Mutational analysis of a nanobody designed against a Vibrio lipoprotein

The target is a lipoprotein from Vibrio, possibly a single domain of it: MKKIATIAVLALTTLFAATTQAAKPEDMSNSALLECANASNARAAVPEHRAMFRHYLMAERGYTFSQLSSAETEFKAQGMDETKMEQFYKTECKEAGEYLYNIGY

The starting nanobody, numbered sequentially rather than by an antibody scheme: ELQLVESGGGLVQAGGSLTVSCAASGDTFSNYDVGWSRQAPGKERELVAEIFYNGDILYADTVKGRFTISRDNAKNTLYLQMNSLKPEDTAMYYCAAYAVRRGRGGRGHWGQGTQVTVSG

All structures and outcomes described here are computational predictions, and none has been confirmed by experiment.

1. The variant L58S/V100S ranks lower than the starting design. Binder L58, in CDR2, originally rests against target Y63 and Q67, while V100, in CDR3, only grazes target S29 and S31. The variant cannot be placed reliably on the target. Loss of the leucine's nonpolar bulk is a plausible cause, although the two mutations are not separated.

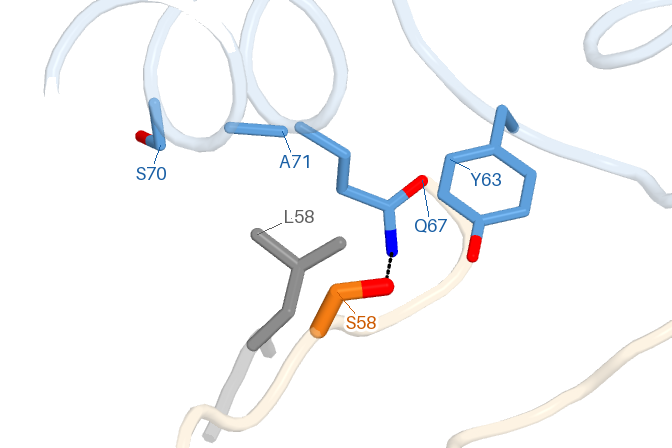
L58S beside target Y63, Q67, S70 and A71, with the old side chain in gray, the new one in orange and target residues in blue. Dashes in these pictures mark polar contacts in a single prediction; the text counts only contacts that most of the models share.

2. With D33T, the modelled interaction gets weaker. In CDR1, D33 hydrogen-bonds to target S29 and S31 and to the backbone of N30 and S31, at the start of a helix, where exposed backbone amides commonly welcome a carboxylate. Threonine is neutral and branched, so it probably cannot sustain this network, and no dependable complex emerges.

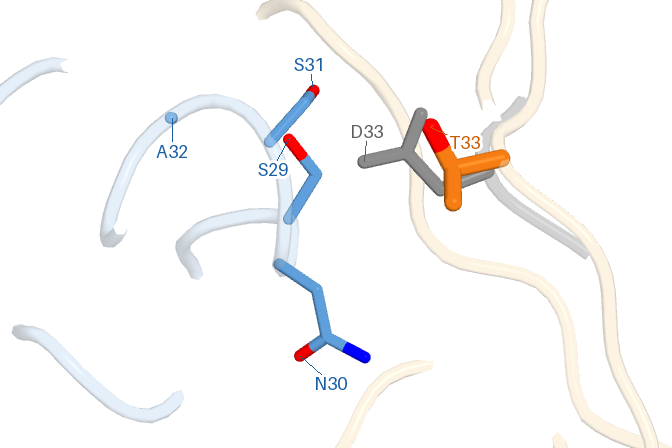
D33T overlaid on the incumbent's pose, with target S29, N30, S31 and A32.

3. R107K leaves predicted affinity about the same, and the starting design remains the incumbent. This CDR3 arginine brushes target E26 and D27, whereas lysine brushes only D27. Both offer a positive charge to an acidic patch, which may be all that so loose a contact requires.

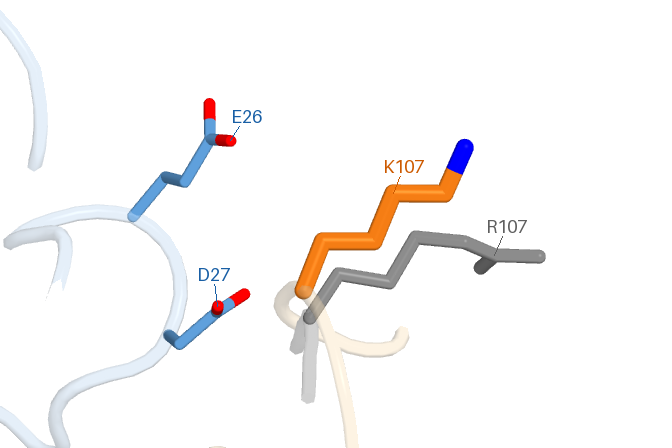
R107K near target E26 and D27.

4. E50D scores below the incumbent. The CDR2 glutamate lies against target N30 and hydrogen-bonds to both N30 and Y63, but with aspartate the binder's placement becomes uncertain. Since the charge is preserved and the side chain is one methylene shorter, reach appears to matter here.

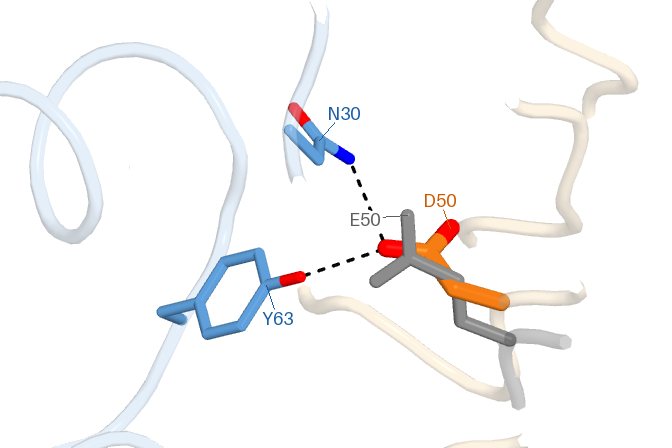
E50D with target N30 and Y63.

5. D56N/R102N/G103S ranks higher and becomes the incumbent. In CDR2, D56 sits against target E74, bringing like charges together, while the neutral N56 makes only light contact with E74 and Q78. The CDR3 positions 102 and 103 have no persistent target contact before or after. Relief of repulsion is the likeliest explanation, though no variant tests D56N alone.

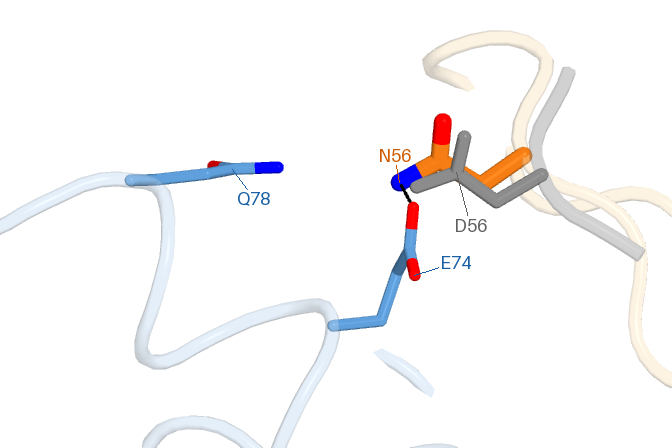
D56N beside target E74 and Q78.

6. Predicted affinity is lower for N54D/N56Y/N102G. Binder Y56 lies against target A71 and E74 and hydrogen-bonds to the backbone of S70, a closer engagement than asparagine makes. However, framework L47 loses its backbone hydrogen bond with target G62, and binder L58 loses its packing against target Q67. In CDR2, N54 skims target F75 and Q78 but D54 only Q78, and position 102 stays free. The new tyrosine contacts may come at the expense of the fit elsewhere, or the added charge may suit this acidic surface poorly.

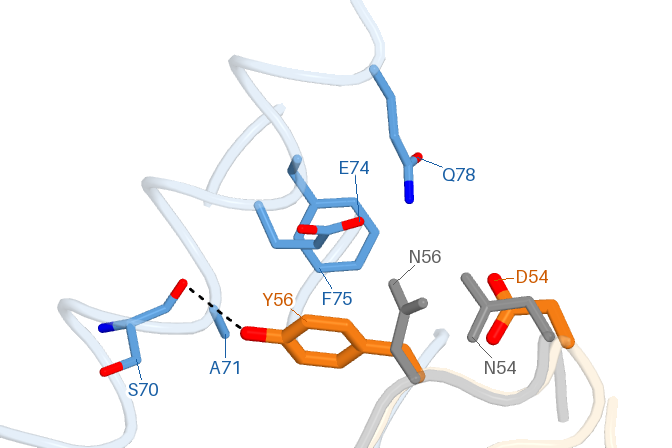
N56Y and N54D with target S70, A71, E74, F75 and Q78.

7. D33L/N56K ranks far worse than the incumbent. No reliable arrangement is predicted, so it is unclear whether binder K56 could pair with target E74. The leucine side chain cannot form the hydrogen bonds that D33 makes with target S29, N30 and S31. That loss would agree with the D33T result, but the lysine may also contribute.

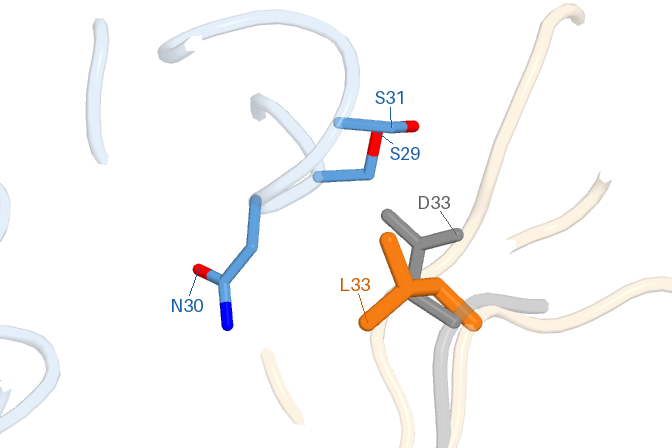
D33L superimposed on the incumbent's pose, near target S29, N30 and S31.

8. The modelled interaction gets much weaker with F52H/R104W/G106N. In the incumbent, F52 of CDR2 nestles among target S31, L34 and F75. In CDR3, R104 has no lasting contact and G106 lightly meets target E26 and D27. The variant has no well-defined position on the target, perhaps because the smaller, more polar histidine is a poor partner for L34 and F75, although the CDR3 mutations could also alter their loop.

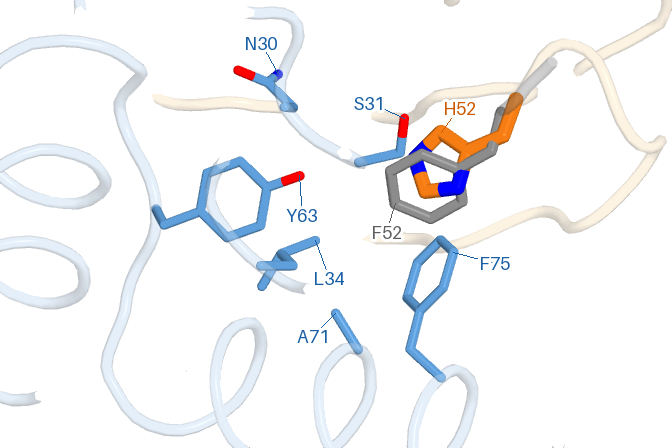
F52H laid onto the incumbent's pose, among target N30, S31, L34, Y63, A71 and F75.

9. D33L/N56K/N102F scores far below the incumbent. It repeats the mutations of variant 7 and adds a phenylalanine at a CDR3 position that has no stable contact in the incumbent. The complex is again poorly defined, and the added ring evidently fails to compensate for the other two mutations.

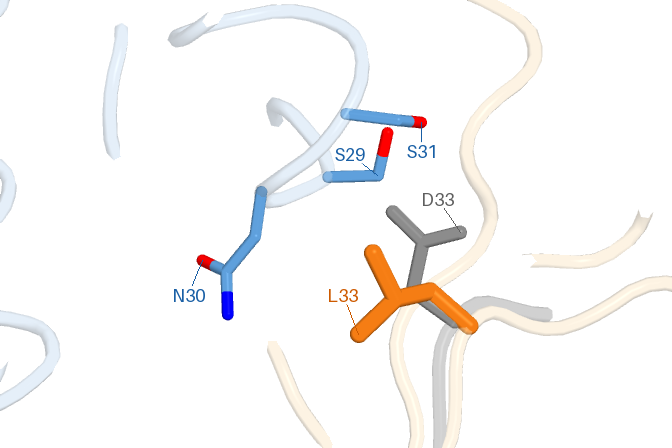
D33L from this variant, overlaid on the incumbent's pose with target S29, N30 and S31.

10. For N54S, predicted affinity is much lower. Binder N54 only grazes target F75 and Q78, yet the serine variant cannot be positioned with any certainty. The contacts do not explain so large an effect. One possibility is that asparagine helps shape the CDR2 turn next to F52 and Y53.

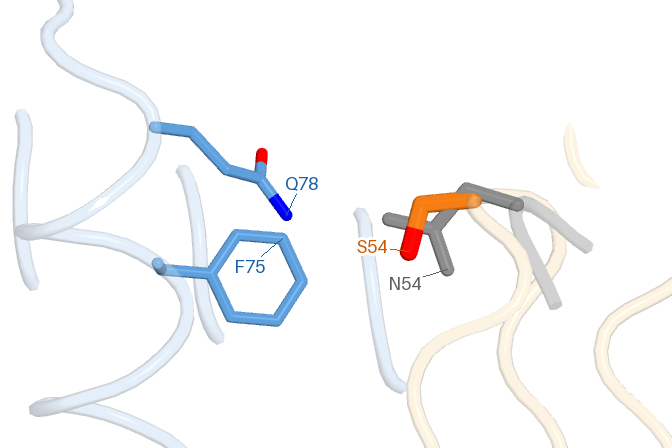
N54S near target F75 and Q78.

11. S30T/G106K ranks better and is carried forward. Binder position 30, in CDR1, has no regular target contact as either residue. K106 lightly touches target D27, where glycine skimmed both E26 and D27. Nearby, binder Y98 gains packing against D27, and the backbone of binder R107 gains a hydrogen bond to it. The backbone of binder Y59 now bonds to target Q67, while L47 loses its backbone bonds to target G62 and Q67. Lysine may draw CDR3 toward the acidic patch, but its effect is not separated from that of S30T.

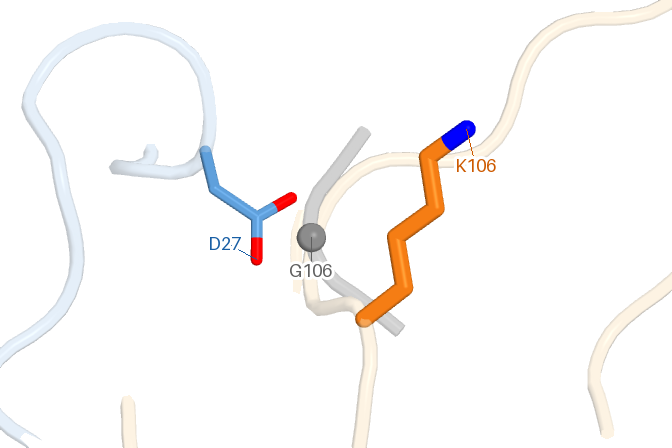
G106K beside target D27.

12. D33V/G108Q ranks much lower than the new incumbent. Valine removes the carboxylate that engages target S29, N30 and S31, and glutamine replaces a CDR3 glycine whose backbone hydrogen-bonds to target D27. The prediction gives no trustworthy binding geometry, and either mutation could be responsible.

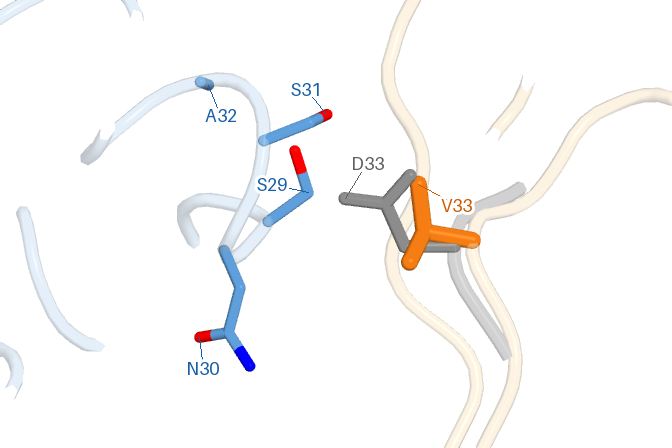
D33V placed on the incumbent's pose, with target S29, N30, S31 and A32.

13. With Y98F the modelled interaction gets stronger, making this variant the incumbent. Either ring at this CDR3 position lies against target D27, M28, S29 and R61. Elsewhere, binder L47 regains its backbone hydrogen bond with target G62 while losing its packing there, and the bond from binder Y59 to target Q67 disappears. The gain follows from removing the hydroxyl, though the unchanged ring contacts do not show why. Phenylalanine may avoid the cost of partly burying a polar group.

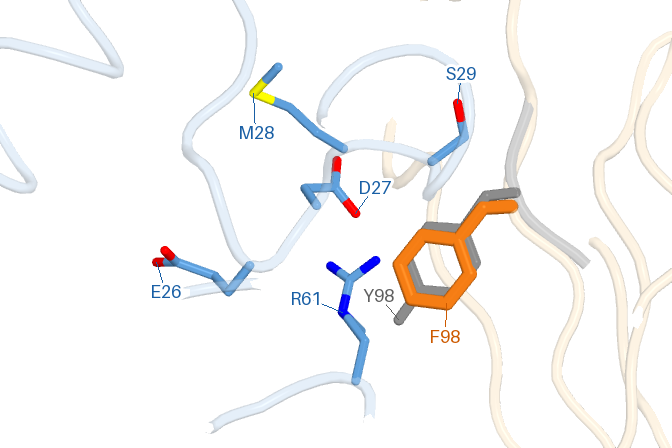
Y98F among target E26, D27, M28, S29 and R61.

14. E50R ranks far worse. A longer, positive side chain replaces the glutamate that hydrogen-bonds to target N30 and Y63, and the binder no longer adopts a credible position. Together with E50D, this suggests that the site needs a hydrogen-bond acceptor of the proper length. Repulsion from target R61 may add to the penalty.

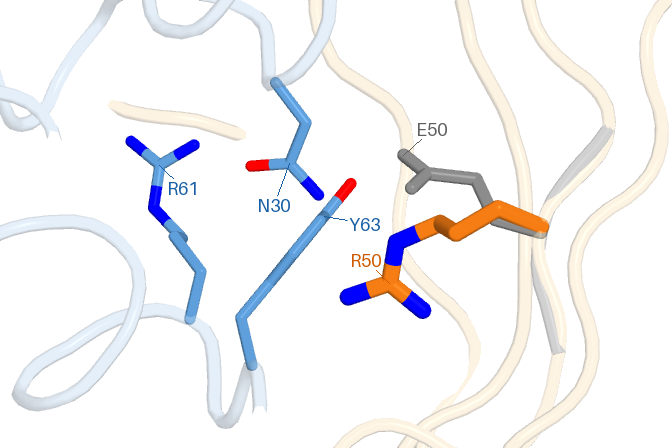
E50R superimposed on the incumbent's pose, with target N30, R61 and Y63.

15. Predicted affinity is far lower with G108K. The glycine's backbone hydrogen bond to target D27 gives way to a marginal contact between lysine and target E26. Binder R107 loses its backbone bond to D27 as well, and packing is lost between binder F98 and target D27 and between binder D33 and target S29. Even a complementary charge does not help, probably because a side chain here prevents CDR3 from lying close to the target.

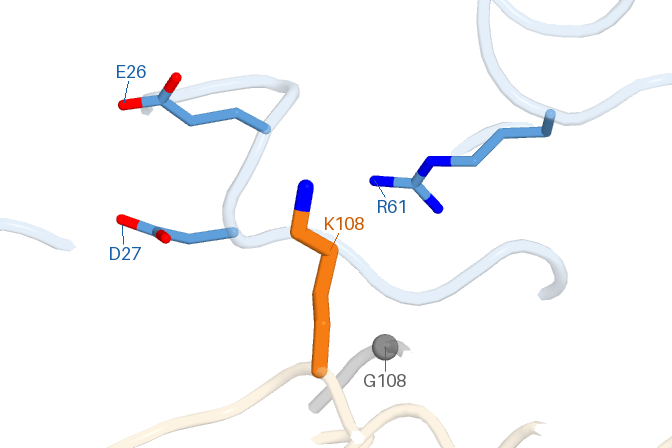
G108K near target E26, D27 and R61.

16. Y53Q/V100S/N102G scores far below the incumbent. In CDR2, Y53 rests on target S31 and F75 and hydrogen-bonds to E35, whereas glutamine merely brushes S29. Binder S100 keeps a faint contact with target S29 but not S31, and G102 loses the asparagine's slight contact with target E92. The whole binder shifts: D33 loses its hydrogen bond to target S29 and its packing against S31, and F98 no longer sits against target D27. Removal of the tyrosine is the most plausible cause, although it is not tested alone.

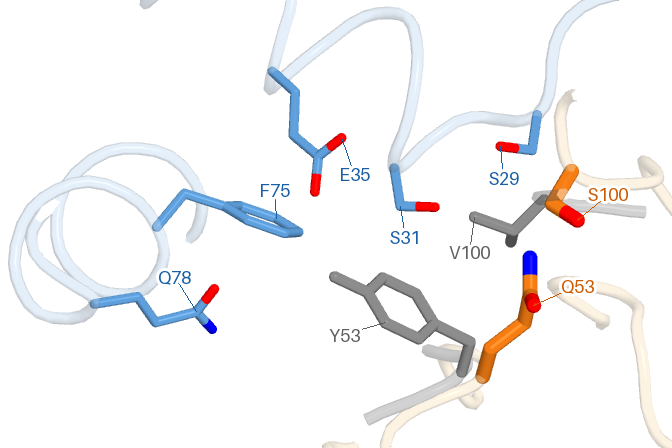
Y53Q and V100S with target S29, S31, E35, F75 and Q78.

17. A99D/N102F makes the modelled interaction much weaker. Binder position 99, in CDR3, grazes target S29 as either residue, and F102 lacks the light contact with target E92. Binder Y53 loses its packing against target F75, while L47 gains packing against target G62. These modest changes do not readily explain the size of the effect. A new carboxylate at the base of CDR3 might disturb the loop.

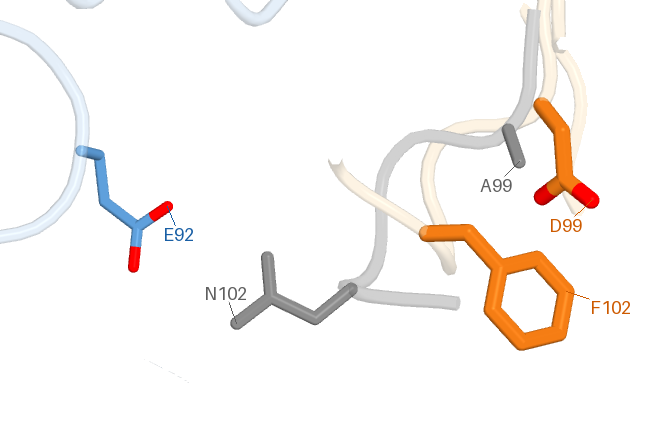
N102F and A99D, shown with target E92.

The best design overall is variant 13, which carries S30T/D56N/Y98F/R102N/G103S/G106K. It ranks far higher than the starting design, and its interface is predicted with moderate confidence.

Its sequence is: ELQLVESGGGLVQAGGSLTVSCAASGDTFTNYDVGWSRQAPGKERELVAEIFYNGNILYADTVKGRFTISRDNAKNTLYLQMNSLKPEDTAMYYCAAFAVRNSRGKRGHWGQGTQVTVSG

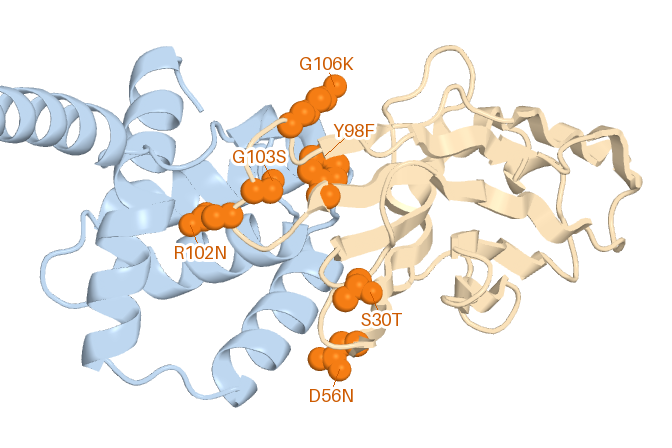
The final complex, with the target in pale blue, the binder in pale orange and the side chains that differ from the start as orange spheres.

The predictions favor a binder built around two precisely placed carboxylates: D33 for the start of the target helix at S29 to S31, and E50 for target N30 and Y63. Even D33T and E50D lower predicted affinity. Beside them, the favored designs keep aromatic F52 against target L34 and F75, Y53 against target F75 and E35, and nonpolar L58 against target Y63 and Q67, although these three are only tested alongside other mutations. Framework R45, L47 and D61, which are never varied, add hydrogen bonds to target E60, G62 and S66, respectively.

In CDR3, the predictions prefer phenylalanine to tyrosine at 98 and favor glycine at 108, which appears to let the loop backbone bond to target D27. Arginine and lysine serve about equally at 107. Lysine at 106 and a neutral asparagine at 56, facing target E74, both belong to higher-ranking variants, but neither is isolated. N54 is best retained despite its sparse contacts. The changes to avoid, on this computed evidence, are replacing either key carboxylate, making the aromatic and aliphatic contacts more polar, adding a long side chain at 108 and, more tentatively, placing negative charge at binder positions 54, 56 or 99.